# Covering a Helical Face of a VapC Toxin

## The surface and the starting binder

The target is a bacterial toxin of the VapC family, the toxin half of a type II toxin-antitoxin system. The binder covers a surface built mostly from helices. At its center the target shows W32, flanked by A28, L31, L35 and Y70. Around this greasy patch lie charged and polar groups: R25, K26 and Q29 on one side, R62, R69 and R73 on another, and D40 beyond S36.

Target sequence: MTRVVLLDTGPLGLVTHPNAETKNRKAAQWLWSLLSDGIDVLIPEIADYELRRELLRAGKTRSVAVLDRYKARLGYAPLTTEAMLQAARFWASARQQGKPTAPDPALDGDVILAAQAAVLGRGGDDVVIATTNVGHLSRFVPAQEWEHIDST

The binder is a 90-residue minibinder. Its helix 1 lies against W32 and reaches toward R25, a loop rich in aspartate follows, and helix 2 runs across the center, with F36, L40, F43, I44 and L47 packing on the target.

Starting design: QEYSFEEYLEKINDLLSELFKLEDELDDDDDGDDDFHEILLAFIAVLKKAKKLEKNPGDEKEKEEFYKQAIALMELLKEEIEAYRRKKKK

Nothing here has been tested at the bench: the structures come from a prediction model, and that model's own score for the interface decides how each effect is called. In every step, the mutations are in the binder and the residues they touch belong to the target. The parent is the best design so far, and only a design that ranks better replaces it.

## W32, the loop and the start of helix 2

Q: The first step joins L16V/D34Q. L16, on helix 1, packs on W32; D34, in the loop, forms a salt bridge with R62. What happens when one side chain is trimmed and the other loses its charge?

A: The double mutant ranks worse, so the parent stays. V16 still packs on W32, but Q34 has no lasting contact. The lost charge pair with R62 is a likely reason, since glutamine is neutral, though the smaller V16 may contribute.

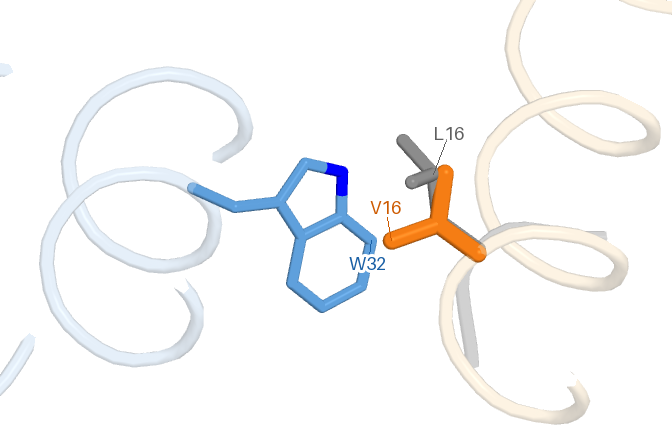
Close-up of L16V beside the target's W32, with the old side chain gray, the new one orange and the target's residues blue. In every panel, a dashed line is a polar contact in that particular model; only those that persist from model to model count as bonds in the text.

Q: Next comes F36Y/L40F, both on helix 2. F36 packs on A20, N24 and A28, while L40 sits among A28, L31, W32 and Y70. Does a hydroxyl at 36 and a ring at 40 suit this patch?

A: Predicted affinity is lower, and neither mutation is kept. Y36 no longer packs on N24, and F40 no longer packs on A28, although F43 picks up L35. Perhaps the bulkier ring at 40 fits less well beside small A28, but the pair can't be separated here.

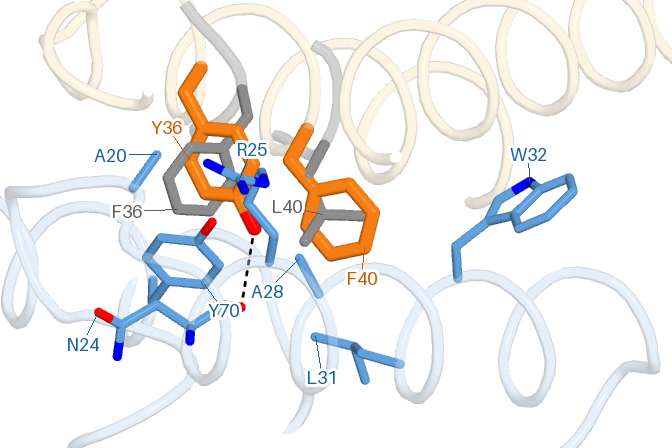
Close-up of F36Y and L40F, with the target's A20, N24, R25, A28, L31, W32 and Y70.

Q: The third step makes N13Y/D33W/L41Q. N13 packs on W32 and hydrogen-bonds to it, D33 only grazes A20, and L41 packs on R69, Y70 and R73 while its backbone hydrogen-bonds to R73. Can all three change at once?

A: This design underperforms the parent in silico by a large margin and is dropped. The model no longer places the binder with confidence, so there are no new contacts to interpret. Putting polar glutamine where leucine packed is one plausible cause; two added aromatic rings are another.

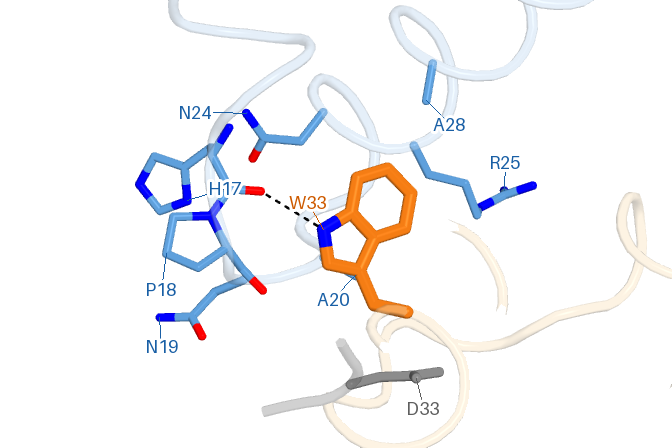
Close-up of D33W, with the target's H17, P18, N19, A20, N24, R25 and A28.

## The R25 edge and the middle of helix 2

Q: Now helix 1 takes F20L/E23K. F20 packs on Q29 and W32, and E23 packs on R25. What do a smaller greasy group and a reversed charge do?

A: It is expected to be a weaker binder, and the parent carries on. L20 keeps Q29 but loses W32. K23 still lies against R25, while the neighboring D24 gains a salt bridge with R25. Losing the aromatic ring beside W32 may cost something, as may setting one positive charge against another.

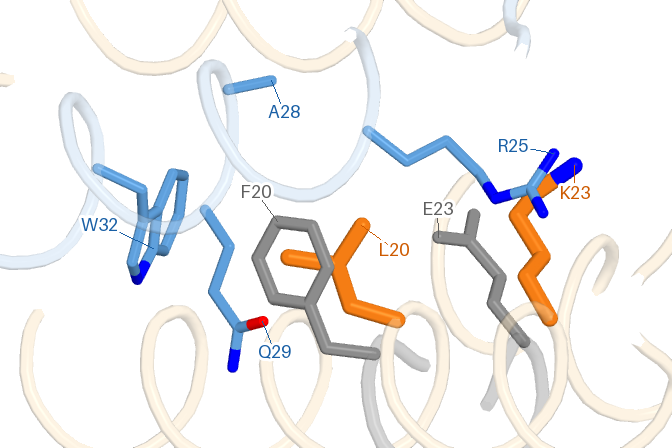
Close-up of F20L and E23K, with the target's R25, A28, Q29 and W32.

Q: L40N/I44L changes two neighbors on helix 2. L40 packs on A28, L31, W32 and Y70; I44 packs on L35, Y70, R73 and L74. Can an amide replace the leucine if it finds hydrogen bonds?

A: The design ranks far worse than the parent, which remains in place. N40 does hydrogen-bond to W32 and Y70, yet it no longer packs on A28 or L31, and L44 drops L35. Elsewhere, N13 and K48 lose hydrogen bonds, while D33 gains contacts with N19 and A20. A polar group in a greasy pocket probably pays more than its new bonds return, with I44L a possible accomplice.

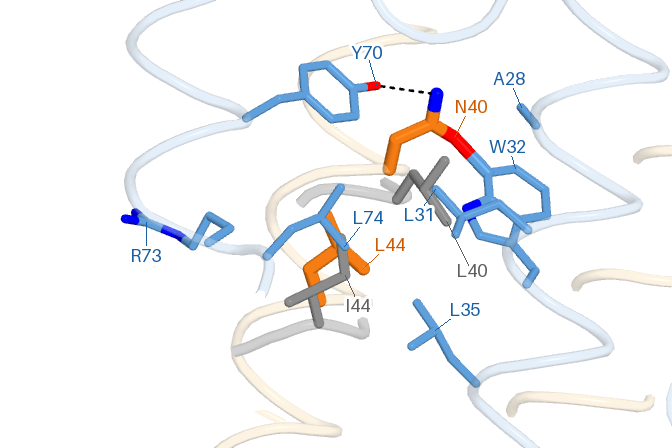
Close-up of L40N and I44L, with the target's A28, L31, W32, L35, Y70, R73 and L74.

Q: Farther along helix 2, the step is L47F/K51L. L47 packs on L35, and K51 forms a salt bridge with D40. Is more greasy surface a fair exchange for a charge?

A: Apparently not: the pair ranks worse and is set aside. F47 reaches W32 and S36 as well as L35, but L51 has no steady partner and L40 no longer packs on W32. The unpaired charge on D40 is a reasonable suspect, though F47 may have disturbed its neighbor.

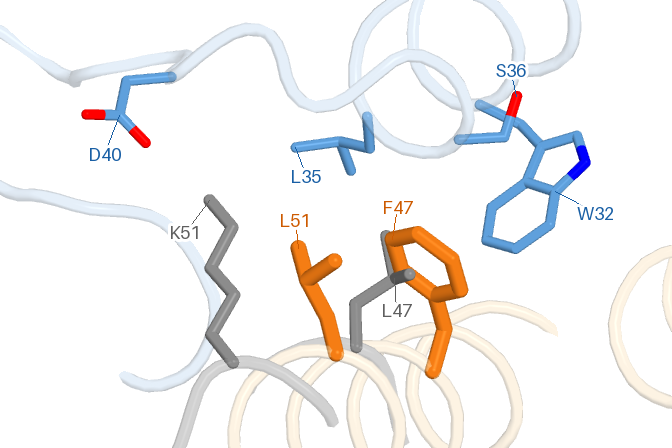
Close-up of L47F and K51L, with the target's W32, L35, S36 and D40.

## Position 43 and its neighbors

Q: D31Q/F43Y pairs a loop mutation with one on helix 2. D31 has no steady contact, and F43 packs on W32 and S36. Does a little added polarity matter at 43, or a removed charge at 31?

A: The design outperforms the parent in silico and becomes the new parent, carrying both Q31 and Y43. Q31 now packs on R25, and Y43 keeps both of its predecessor's contacts. Tyrosine retains the aromatic ring and adds a polar hydroxyl, which may suit a site shared by W32 and S36. The step doesn't show which mutation helps.

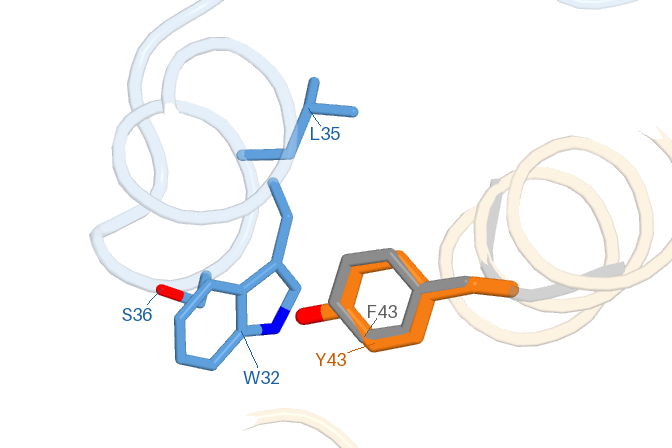
Close-up of F43Y, with the target's W32, L35 and S36.

Q: On this parent, L40F returns, joined by A42K. L40 packs on A28, L31, W32 and Y70, and A42 only brushes R73. Does phenylalanine fare differently in its new surroundings?

A: Predicted affinity is lower again, and the parent is unchanged. F40 keeps L31, W32 and Y70 but not A28, K42 still only brushes R73, and Y43 loses S36. Size at 40 is a likely part of the problem, while a lysine close to positively charged R73 may add to it.

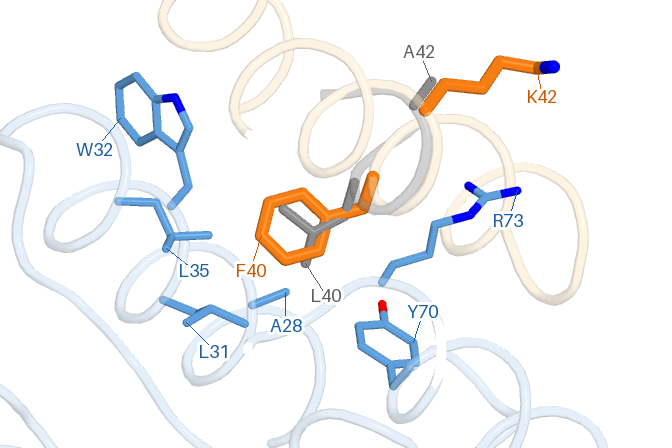
Close-up of L40F and A42K, with the target's A28, L31, W32, L35, Y70 and R73.

Q: L26M/L40F tests the same ring with a different companion. L26, in the loop, has no steady contact; L40 has the four described above. What happens this time?

A: The double mutant is expected to be a weaker binder, so the parent holds. M26 still touches nothing steadily, and F40 once more gives up A28. F36 also loses A20, and Y43 loses S36. With three different companions L40F has ranked worse, which points to the ring itself, most simply to its size.

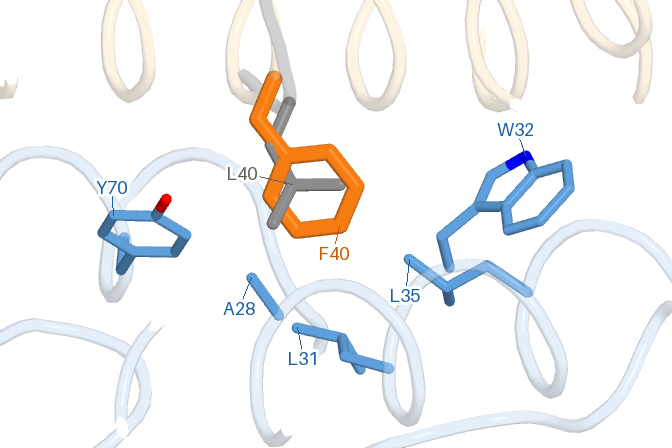
Close-up of L40F, with the target's A28, L31, W32, L35 and Y70.

## Across both helices, from W32 to L35

Q: L16M/D30S/I44M spreads over helix 1, the loop and helix 2. L16 packs on W32, D30 has no steady contact, and I44 packs on L35, Y70, R73 and L74. Can flexible methionines stand in for branched side chains?

A: This one ranks level with the parent, which therefore stays. M16 and M44 keep all the contacts of the residues they replace, and S30 remains free. D27 gains a hydrogen bond to T22 while K48 loses one to the backbone of R73. Methionine is greasy and similar in size, which fits the lack of change.

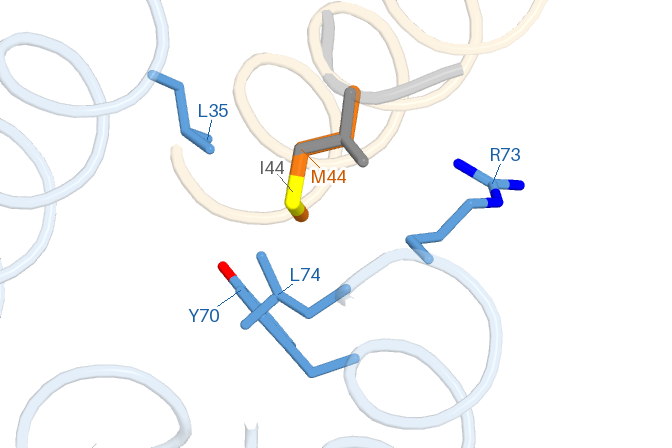
Close-up of I44M, with the target's L35, Y70, R73 and L74.

Q: S17A/L40M/K90Q comes next. S17 packs on W32, L40 on A28, L31, W32 and Y70, and K90, at the far end of the chain, on nothing. Will an unbranched side chain at 40 do what the ring did?

A: No difference worth the name appears, and the parent is kept. A17 still packs on W32, M40 holds L31 and W32 but not A28 or Y70, and Q90 remains idle. Flexible methionine may adapt here more easily than a rigid ring.

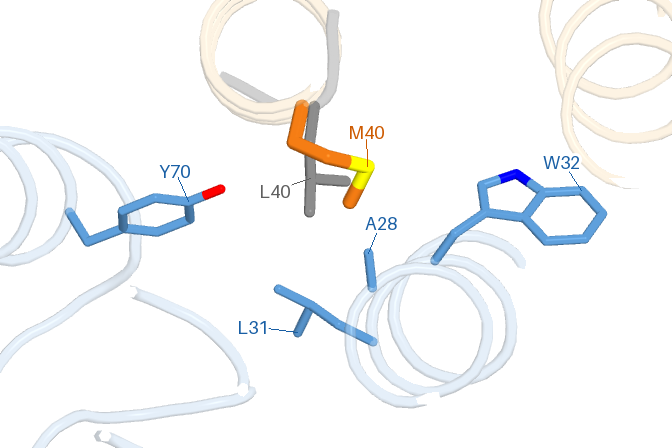
Close-up of L40M, with the target's A28, L31, W32 and Y70.

Q: F20M/L47M puts methionine at two other greasy sites. F20 packs on A28, Q29 and W32, and L47 on L35. Is methionine equally welcome there?

A: The pair underperforms the parent in silico and goes no further. M20 loses A28, and M47 only skims L35. New packing by F36 on R25, H37 on P18 and Y43 on L35 doesn't make up for it. The missing aromatic ring at 20 is a plausible cause, but L47M shares the suspicion.

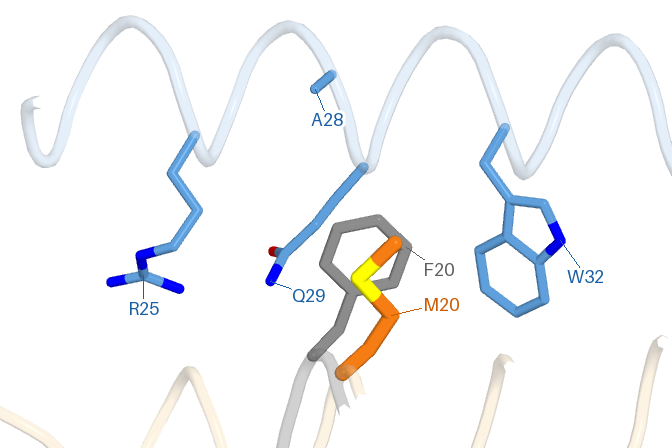
Close-up of F20M, with the target's R25, A28, Q29 and W32.

## The R25 and K26 edge

Q: E23A/D24N/I44M removes two negative charges from helix 1 and brings M44 back. E23 only brushes R25, D24 forms a salt bridge with K26, and I44 packs on L35, Y70, R73 and L74. Is losing the charge pair with K26 a setback?

A: The triple mutant ranks better and becomes the parent, with all three mutations carried forward. N24 hydrogen-bonds to R25 and Q29, A23 still brushes R25, and M44 keeps its four contacts. F20 and F36 now pack on R25, though F36 leaves A20 and A28, and K48 loses its bond to the backbone of R73. Neutral asparagine, able to bond with both neighbors, may explain the gain, but no step isolates it.

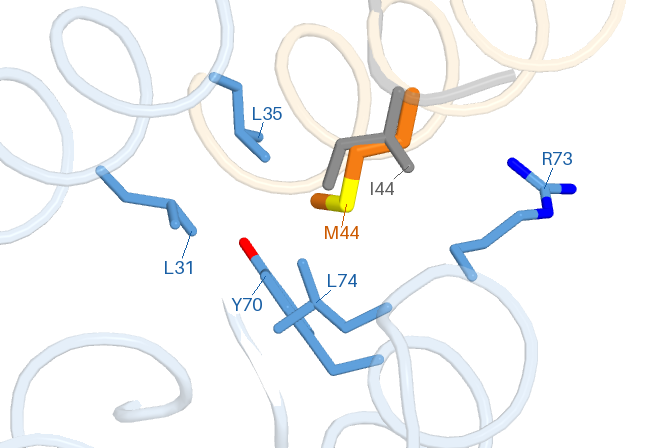
Close-up of I44M, with the target's L31, L35, Y70, R73 and L74.

Q: D27G/F36L follows. D27 has no steady contact in this parent, and F36 packs on R25. Is the aromatic ring at 36 needed?

A: The outcome is a tie, so the parent remains. G27 makes a backbone hydrogen bond to R25, L36 only skims R25 and A28, M44 gains L31, and F20 loses R25. Small gains and losses may simply cancel.

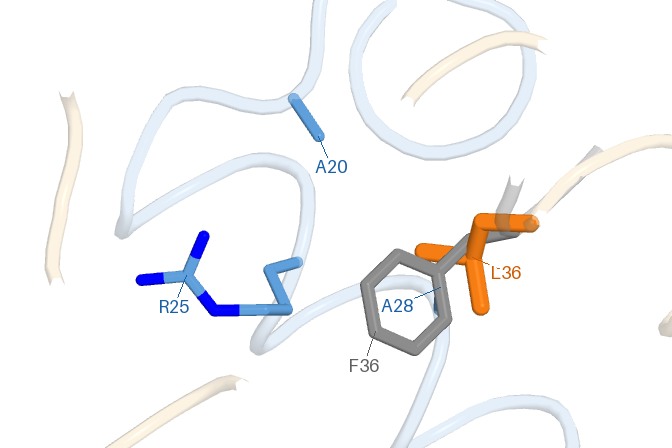
Close-up of F36L, with the target's A20, R25 and A28.

## From W32 across to Y70 and R69

Q: L16M/L40M/G58K combines two methionines with a loop lysine. L16 packs on W32, L40 on A28 and W32, and G58 on nothing steady. Do the two methionines work together?

A: They neither help nor hurt: the design ranks about the same, and the parent is retained. M16 keeps W32, M40 keeps A28 and W32 and adds L31, and K58 finds no partner. One greasy, flexible group replacing another is consistent with that.

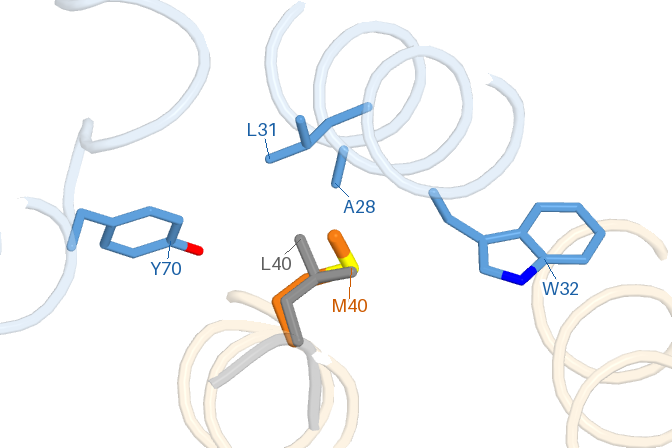
Close-up of L40M, with the target's A28, L31, W32 and Y70.

Q: S17A/H37N/K88L reaches a polar spot. S17 packs on W32, and K88, on helix 3, touches nothing steadily. H37 packs on T16, V66 and Y70, and its side chain hydrogen-bonds to Y70 and to the backbone of H17. Can a smaller polar group take over?

A: Predicted affinity is essentially unchanged, and the parent stays. N37 keeps the bond to Y70 and swaps the H17 backbone for that of T16, but no longer packs on V66. A17 still packs on W32, and L88 is idle. Asparagine can also hydrogen-bond, which may be why it copes.

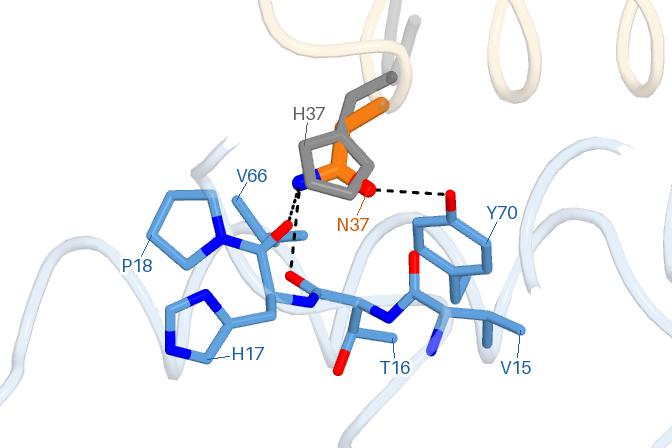
Close-up of H37N, with the target's V15, T16, H17, P18, V66 and Y70.

Q: F20L/A23L/E38D is the next combination. F20 packs on R25, A28, Q29 and W32, A23 brushes R25, and E38 forms a salt bridge with R69. Can leucine serve at 20 on this parent?

A: The design ranks far worse, and none of it is kept. L20 holds Q29 and W32 but loses R25 and A28, and N24 loses its hydrogen bond to R25. L23 still only brushes R25, and D38 keeps its salt bridge. New packing by F36 on A28, L40 on Y70 and M44 on L31 doesn't rescue it. The smaller, non-aromatic side chain at 20 probably contributes, but these contacts hardly explain so large a drop.

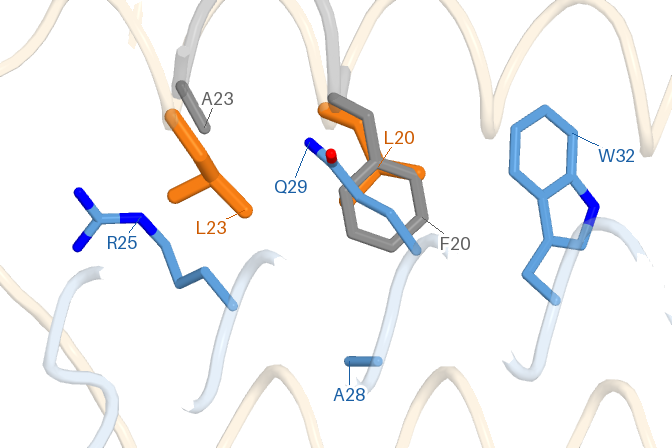
Close-up of F20L and A23L, with the target's R25, A28, Q29 and W32.

## The final design

The last parent is the best design overall. It differs from the start by E23A/D24N/D31Q/F43Y/I44M, and it is expected to be a stronger binder than the starting design.

Final design: QEYSFEEYLEKINDLLSELFKLANELDDDDQGDDDFHEILLAYMAVLKKAKKLEKNPGDEKEKEEFYKQAIALMELLKEEIEAYRRKKKK

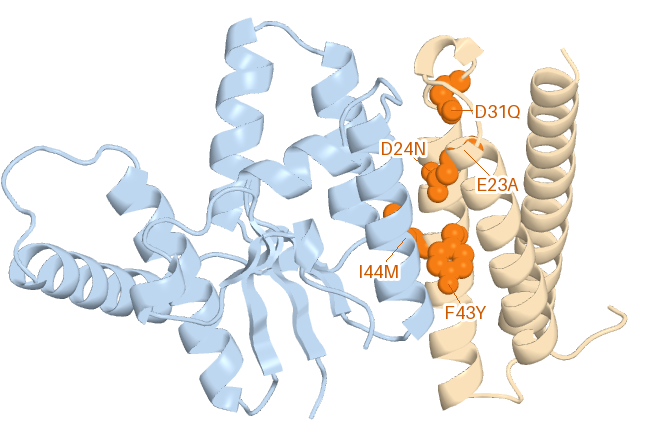
The whole final complex, with the target pale blue, the binder pale orange and the side chains that differ from the start shown as orange spheres.

## What this target wants from a binder

The predictions favor a greasy center with well-placed polar partners around it. Against W32, position 16 accepts leucine or methionine, and 17 accepts serine or alanine. Position 20 seems to want phenylalanine: leucine and methionine both ranked worse there, though always in company. At 40, leucine or methionine serves, phenylalanine is best avoided, and asparagine looks risky. Tyrosine at 43 and methionine at 44 belong to the best design, though methionine at 44 also came out level in another combination.

At the edges, the predictions favor keeping D34 opposite R62 and K51 opposite D40; each was lost only in a pair that ranked worse. Near R25 and Q29, asparagine at 24 with alanine at 23 looks better than two acids, so a salt bridge is not always the best answer. Position 37 needs a side chain that can hydrogen-bond, and histidine and asparagine rank alike.

Finally, treat L41 with care, since its only replacement came in the triple mutant that lost its confident placement. Above all, the predictions favor fit over contact count: a larger or more polar side chain can gain partners and still leave the design ranked worse.